# Recognition of a charged helical surface by a nanobody

A helical surface that mixes acidic and basic side chains with exposed leucines and alanines poses a double problem: a binder must cover the nonpolar patches while leaving the charges paired or solvated. Here that surface belonged to a DUF465 domain-containing protein from Pseudomonadaceae, and the binder was a nanobody. All structures were modelled, and every effect on binding should be read as a prediction.

Target sequence: MYYVDPHPLSKDFPDMAEALRRLRQTSPSFSRLVEDYEALDKRICLIEGGTENMDDLQLNALKQERVVMKDDIARQLRKALDNGS

Starting nanobody: QVQLVESGGGLVQAGGSLRLSCAASGSISRIYAMGWYRQAPGKQRELVAAITSGGITNYADSVKGRFTLSRDNAKNTVYLQMNSLKPEDTAVYYCNVNSGVSYWGQGTQVTVSS

Folding the sequences together gives this model.
Amino acid sequence: MYYVDPHPLSKDFPDMAEALRRLRQTSPSFSRLVEDYEALDKRICLIEGGTENMDDLQLNALKQERVVMKDDIARQLRKALDNGS
Amino acid sequence: QVQLVESGGGLVQAGGSLRLSCAASGSISRIYAMGWYRQAPGKQRELVAAITSGGITNYADSVKGRFTLSRDNAKNTVYLQMNSLKPEDTAVYYCNVNSGVSYWGQGTQVTVSS
Repeated sequence: MYYVDPHPLSKDFPDMAEALRRLRQTSPSFSRLVEDYEALDKRICLIEGGTENMDDLQLNALKQERVVMKDDIARQLRKALDNGS
Repeated sequence: QVQLVESGGGLVQAGGSLRLSCAASGSISRIYAMGWYRQAPGKQRELVAAITSGGITNYADSVKGRFTLSRDNAKNTVYLQMNSLKPEDTAVYYCNVNSGVSYWGQGTQVTVSS
């Protein structure tokens, strides 16, 4: 078992922390999406770190889902910044 | 605390089709993936197909183009449509649900005769 680097949203969106916080507070669906992303990232880290086993095909599918969620988060953050300044 | 109910297996001639279903019930908090594994006599259990909660699917190379995995989220049910079946598809097929731990069905036999 070994450490695996997480993919926290702060790493991917360092300049958008205030927008992220604000959108989480004002959009329940966005807040749920972020929670689901964080839970999925934690799950992937546990599997890659050897705490749990998962077939490589299943793990790859979870990693793809993490990318899709991150892209959705990015899209919603950009939309929120464009609509309000 | 999760129960898996599998159905749809049986005996079929080569070239035929079967549809497996797996319904998950019980205290389900967060499902990360659902799918199907199979184990032929004398072989290790192998992943056949899996689908994530977000709808991303993966297939073993040996079944691509012939098997289709789909999901009914309202029922926590996955279906495996198996077309163009071959004798080498003969195995016990197990439903799997990953929700932080793995849950396994009892298995359903699929037998493909030549």

Residues are numbered sequentially along each chain, not by an antibody scheme. Each mutant was made from, and compared with, the best design so far.

## 1. Binder position 58

Aspartate in place of Asn58 made the predicted interaction far weaker. This CDR2 asparagine had rested against target Leu57 and hydrogen-bonded to its backbone. The mutant could not be placed reliably, but a carboxylate may be costly to bury beside leucine.

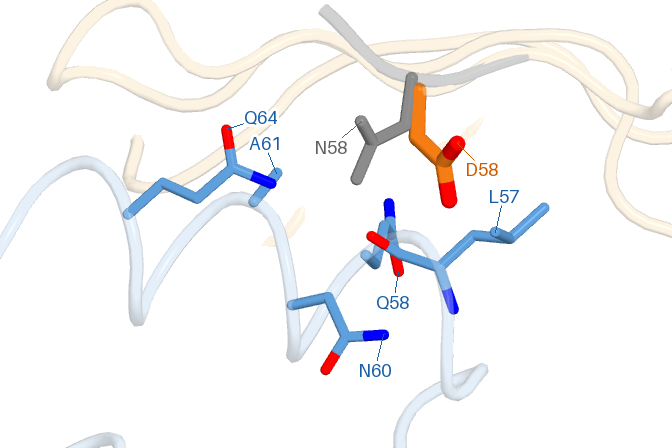
Aspartate (orange) in place of Asn58 (gray), laid onto the earlier design's pose, with target Leu57, Gln58 and Ala61 (blue). Each close-up shows one of several predicted models, with close polar atoms joined by dashes; the discussion ignores those that don't recur across predictions.

## 2. Binder position 30

When introduced into CDR1, isoleucine in place of Arg30 impaired predicted binding. Although close to the target's like-charged Arg32, the arginine had formed a salt bridge with target Asp36 and touched Ala39. Isoleucine cannot pair with an acid, a likely reason, though its own contacts remained uncertain.

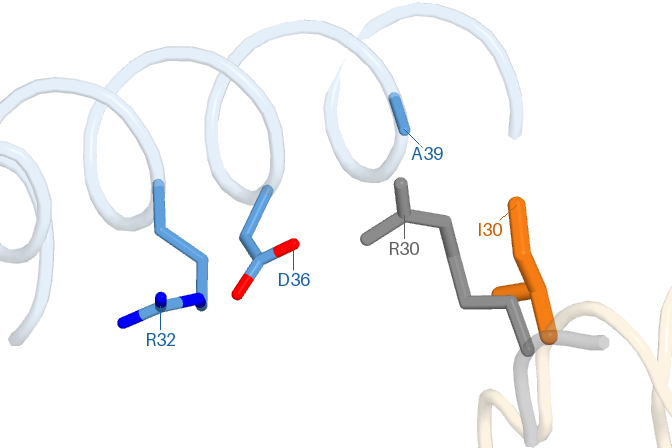
Isoleucine in place of Arg30, with target Arg32, Asp36 and Ala39.

## 3. Binder position 32

With phenylalanine in place of Tyr32, the modelled interface was more stable. The CDR1 ring kept its contacts with target Leu40 and Arg43 and added Ala39, suggesting that it suited this largely nonpolar patch better without a hydroxyl. The replacement was kept.

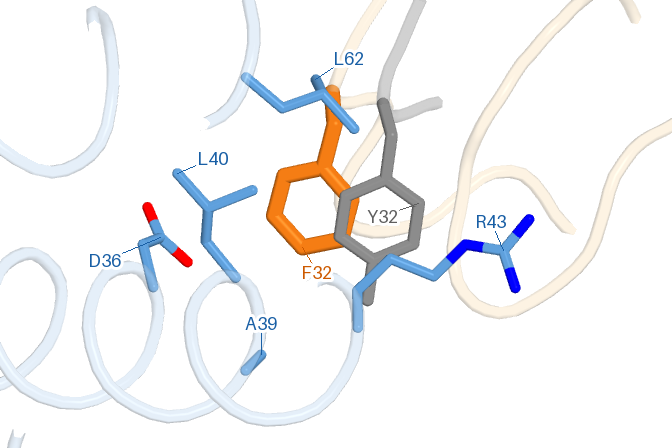
Phenylalanine in place of Tyr32, with target Ala39, Leu40 and Arg43.

## 4. Binder position 33

Isoleucine in place of Ala33 raised the predicted affinity. The CDR1 alanine had scarcely reached target Gln58 and Leu62, whereas isoleucine packed against both, probably filling a gap. This replacement was also carried forward.

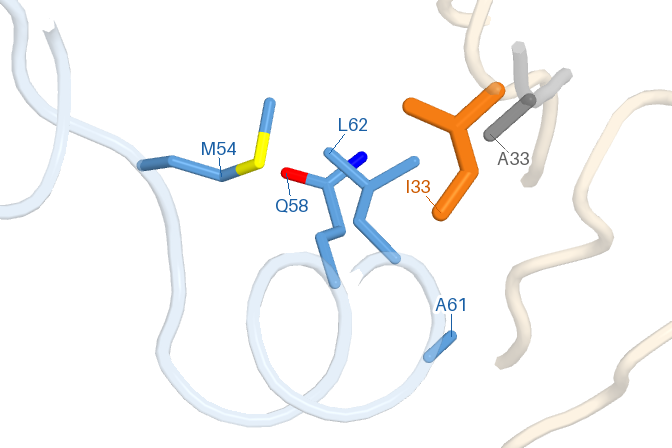
Isoleucine in place of Ala33, with target Gln58 and Leu62.

## 5. Binder position 96

Arginine in place of Asn96 made the nanobody a poorer predicted binder. The CDR3 asparagine had hydrogen-bonded to target Gln58, while arginine only grazed that residue and Asn53. The short amide apparently fitted better.

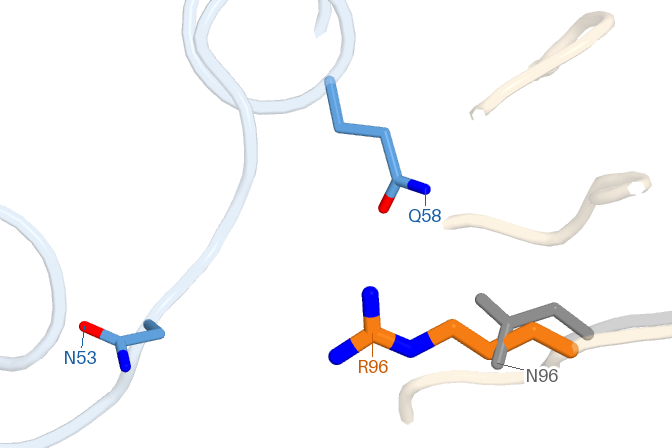
Arginine in place of Asn96, with target Asn53 and Gln58.

## 6. Binder position 100

Glutamate in place of Gly100 was expected to leave binding about as it was. Glycine had only brushed target Arg43 and Glu52. Glutamate gained a backbone hydrogen bond to Arg43 but no salt bridge, so its charge seemed to add little. It was not kept.

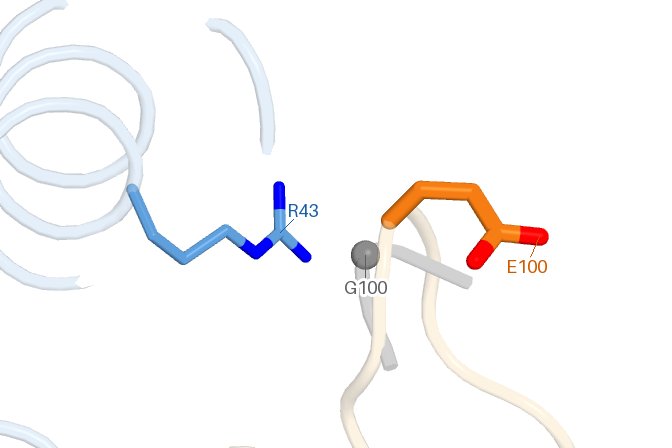
Glutamate in place of Gly100, with target Arg43.

## 7. Binder position 30

Aspartate in place of Arg30 made the computed interaction weaker. The salt bridge to target Asp36 and the contact with Ala39 vanished, and aspartate found no lasting partner. Together with the isoleucine mutant, this suggested a preference for a long, positive side chain.

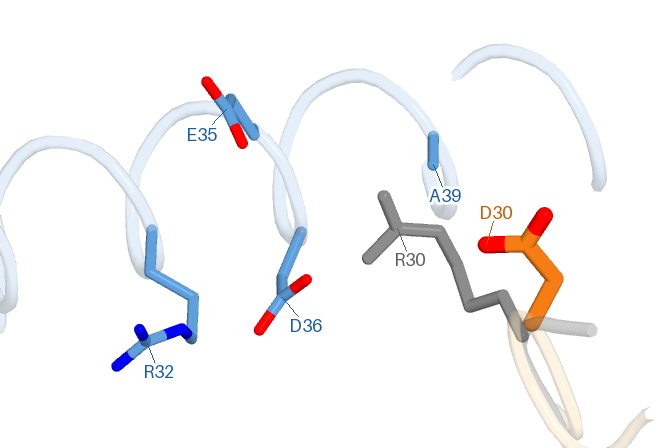
Aspartate in place of Arg30, with target Glu35, Asp36 and Ala39.

## 8. Binder positions 32, 33 and 96

Introduced together, glutamine in place of Phe32, proline in place of Ile33 and arginine in place of Asn96 impaired predicted binding. Glutamine lost the ring's packing against target Ala39, Leu40 and Arg43, and binder Arg30 switched its salt bridge from target Asp36 to Glu65. Proline added a contact with target Met54 and the new arginine paired with Asp55, apparently without compensating. Individual effects could not be separated.

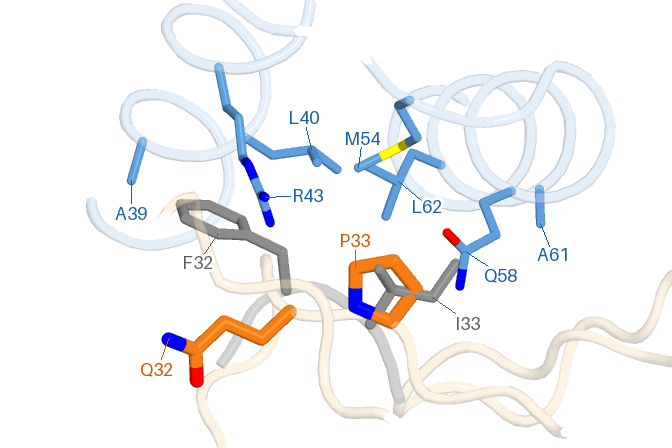
Glutamine and proline in place of Phe32 and Ile33, with target Leu40, Arg43, Gln58 and Leu62.

## 9. Binder positions 58, 100 and 101

With valine in place of Asn58, tryptophan in place of Gly100 and glycine in place of Val101, the modelled interface was more stable. Tryptophan spread over target Ala39, Lys42, Arg43 and Leu46; an indole can cover the aliphatic stems of basic residues as well as nonpolar side chains. The new valine still touched target Leu57, without the hydrogen bond, and binder position 101 made little contact before or after. The added packing was a plausible cause, but no mutant isolated it. All three replacements were kept.

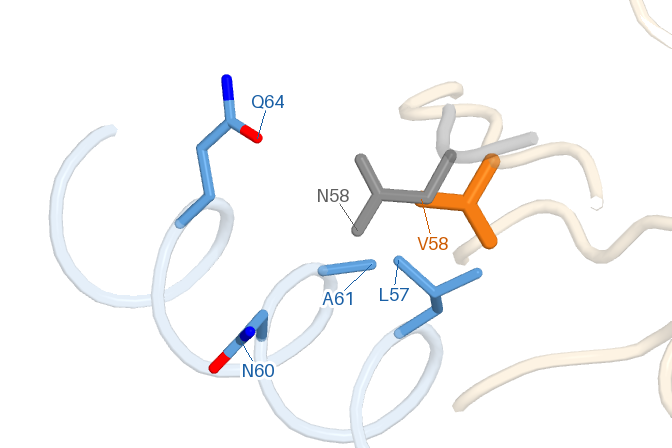
Valine in place of Asn58, with target Leu57 and Ala61.

## 10. Binder position 32

Isoleucine in place of Phe32 gave a poorer predicted binder. It retained target Arg43 and reached Leu62 but left Ala39 and Leu40, while binder Trp100 lost target Ala39 and Lys42. A branched chain seemed unable to stand in for the flat ring.

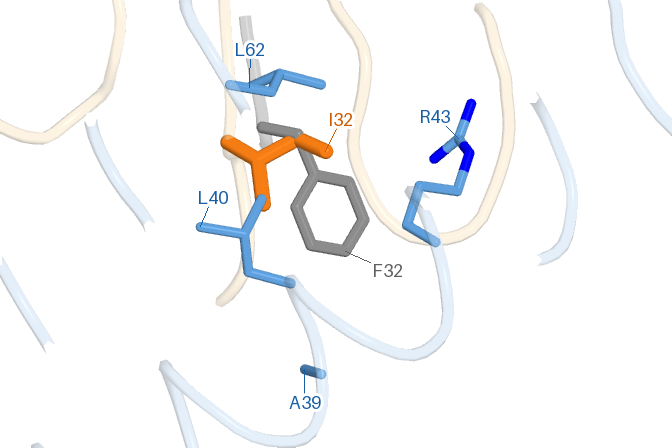
Isoleucine in place of Phe32, with target Ala39, Leu40, Arg43 and Leu62.

## 11. Binder position 56

Threonine in place of Ile56 was expected to weaken binding. The CDR2 isoleucine had lain across target Ala61, Gln64 and Glu65. Threonine kept only Ala61, presumably because it offered less reach and less hydrocarbon surface.

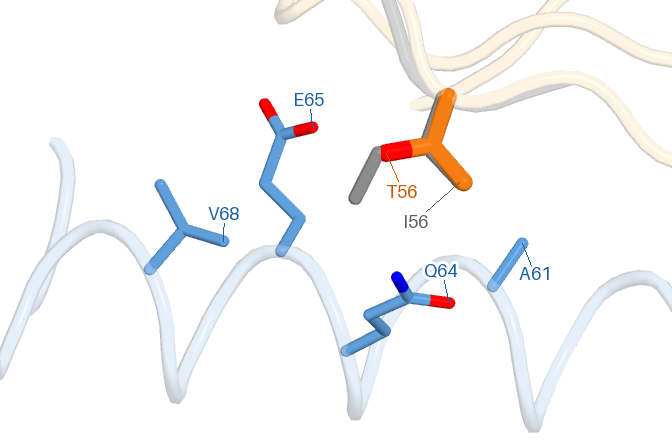
Threonine in place of Ile56, with target Ala61, Gln64 and Glu65.

## 12. Binder positions 32, 101 and 102

Methionine in place of Phe32, serine in place of Gly101 and arginine in place of Ser102 made the predicted interaction weaker. Methionine touched the same target residues as the ring had, but the other two positions lost their faint contacts. Binder Asn98 also lost its hydrogen bond to target Arg43 and its packing against Met54. The cost could have arisen in either CDR1 or CDR3.

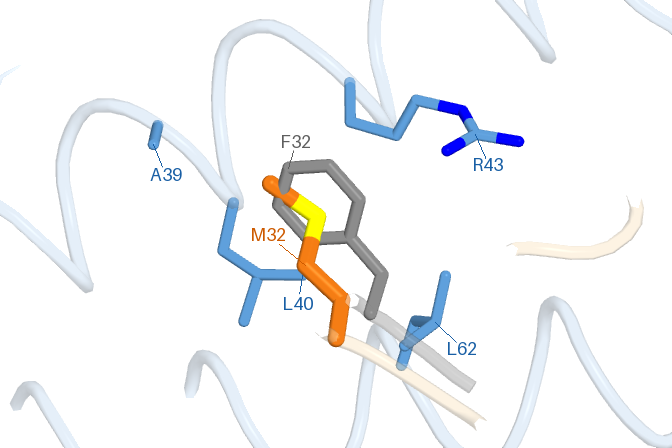
Methionine in place of Phe32, with target Ala39, Leu40 and Arg43.

## 13. Binder position 32

When introduced into the best design so far, tryptophan in place of Phe32 impaired computed binding. The larger ring kept phenylalanine's partners and added target Asp36, but binder Arg30 lost target Ala39, and binder Trp100 lost target Arg43. It may have crowded its neighbours.

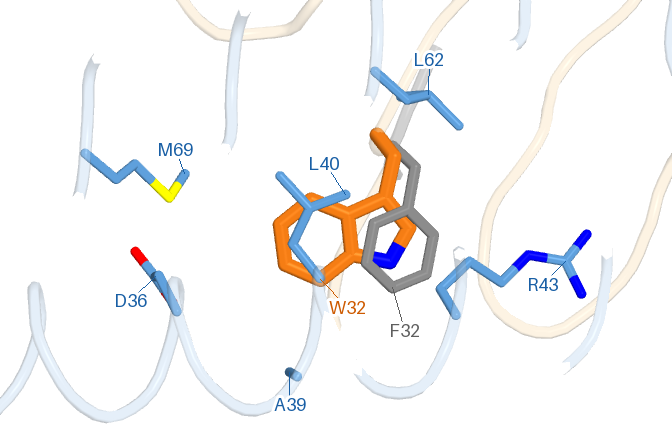
Tryptophan in place of Phe32, with target Asp36, Ala39, Leu40 and Arg43.

## 14. Binder position 33

With phenylalanine in place of Ile33, the modelled interface was far less stable. The ring still met target Gln58 and Leu62 and added Met54, so the contacts did not explain the loss. It may have been too bulky for the space.

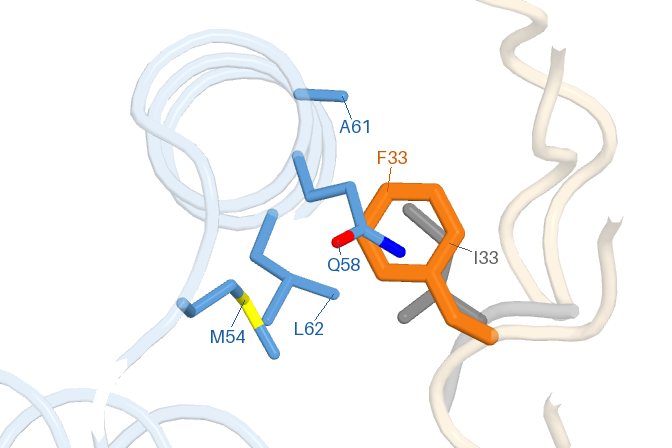
Phenylalanine in place of Ile33, with target Met54, Gln58 and Leu62.

## 15. Binder position 99

Threonine in place of Ser99 left the predicted affinity about level. Both residues made a backbone hydrogen bond to target Arg43, which an extra methyl group need not disturb. Serine was retained.

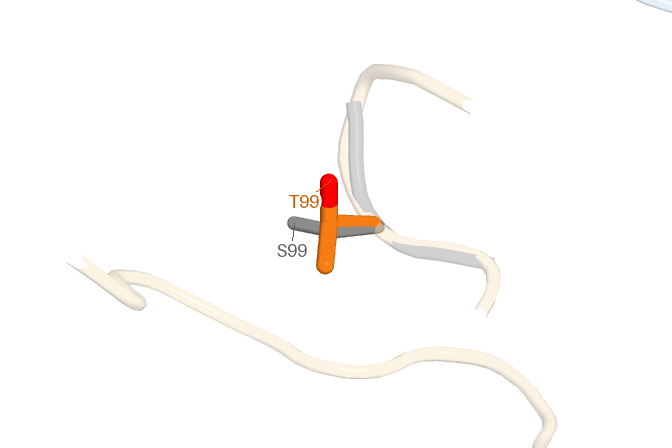
Threonine in place of Ser99, with no target residue near enough to draw.

## 16. Binder position 55

Arginine in place of Gly55 gave a roughly equivalent predicted binder. Like glycine, it only skimmed target Glu65, and the opposite charges formed no salt bridge. Glycine stayed.

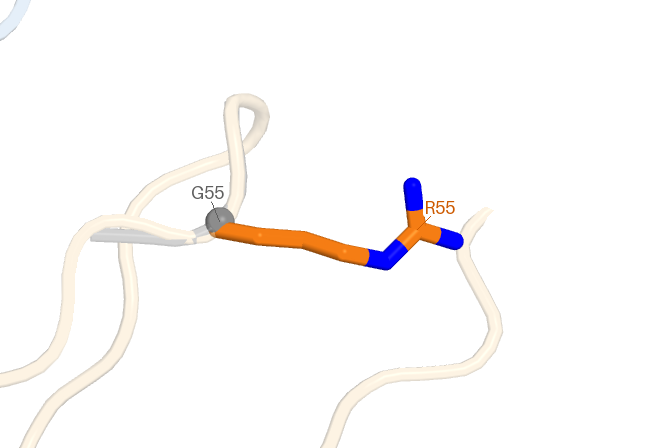
Arginine in place of Gly55, with no target residue near enough to draw.

## 17. Binder positions 32, 96 and 101

Isoleucine in place of Phe32, aspartate in place of Asn96 and arginine in place of Gly101 were together expected to weaken binding. Aspartate hydrogen-bonded to target Gln58, arginine found no stable partner, and isoleucine again left target Ala39 and Leu40. Since isoleucine had been unfavourable alone, it probably contributed here.

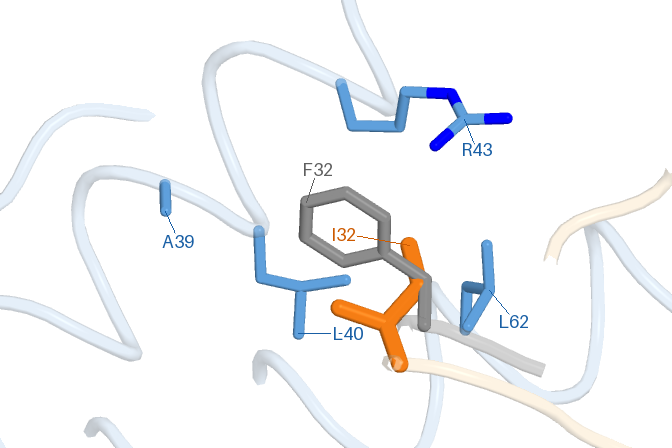
Isoleucine in place of Phe32, with target Ala39, Leu40, Arg43 and Leu62.

## 18. Binder positions 30, 32 and 99

Methionine in place of Arg30, asparagine in place of Phe32 and glycine in place of Ser99 made the computed interaction far weaker. Glycine preserved the backbone hydrogen bond to target Arg43, but neither new CDR1 residue held a contact. Losing both the salt bridge and the aromatic packing was the likely cause, although the effects were not separated.

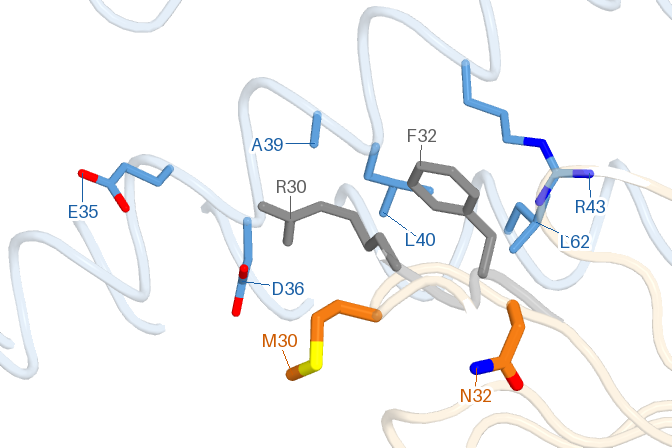
Methionine and asparagine in place of Arg30 and Phe32, with target Asp36, Ala39, Leu40 and Arg43.

## 19. Binder position 56

When introduced into CDR2, asparagine in place of Ile56 impaired predicted binding. Packing against target Ala61, Gln64 and Glu65 dwindled to glancing contact. As with threonine, a polar side chain seemed to cover this patch poorly.

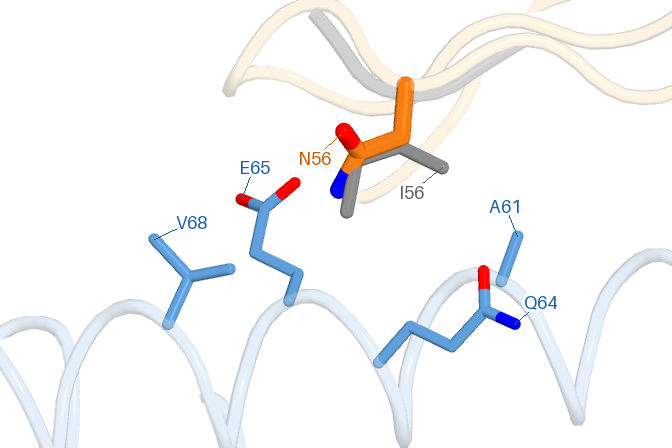
Asparagine in place of Ile56, with target Ala61, Gln64 and Glu65.

## The final design and the target's preferences

The best design overall was mutant 9, which differed from the start by Phe32, Ile33, Val58, Trp100 and Gly101. It was predicted to bind far better than the starting nanobody, and its interface was modelled with confidence.

Final sequence: QVQLVESGGGLVQAGGSLRLSCAASGSISRIFIMGWYRQAPGKQRELVAAITSGGITVYADSVKGRFTLSRDNAKNTVYLQMNSLKPEDTAVYYCNVNSWGSYWGQGTQVTVSS

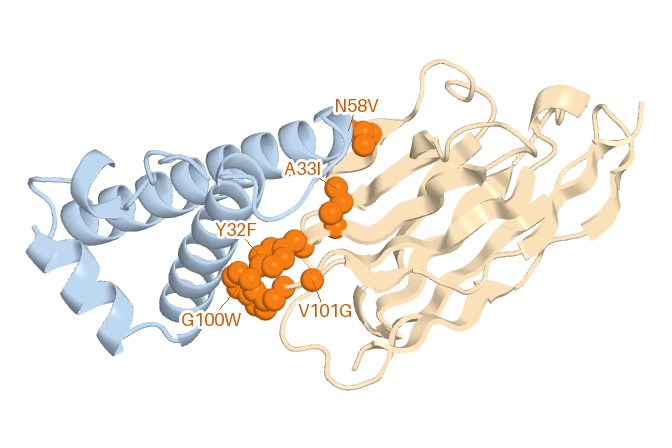
The final complex, with the target pale blue, the binder pale orange and the side chains that differ from the start as orange spheres.

The predictions favoured fitted nonpolar side chains supported by polar anchors. In CDR1, this meant arginine at 30 to pair with target Asp36, phenylalanine at 32 over target Ala39, Leu40 and Arg43, and a medium-sized aliphatic residue at 33 against target Gln58 and Leu62. In CDR2, they favoured isoleucine at 56 across target Ala61, Gln64 and Glu65. Valine at 58, tryptophan at 100 and glycine at 101 were favoured as a set.

Hydrogen bonds completed the modelled interface: binder Thr52, Ser53 and Gly54 to target Glu65, binder Tyr37 to target Gln58, and binder Asn98 and Ser99 to target Arg43. Of these binder residues, only Ser99 was varied.

The predictions argued against giving up the binder's Arg30, enlarging or removing the ring at 32, and placing phenylalanine at 33, small polar residues at 56, aspartate at 58 or arginine at 96. Arginine at 55 and glutamate at 100, neither of which formed a salt bridge, brought no predicted gain.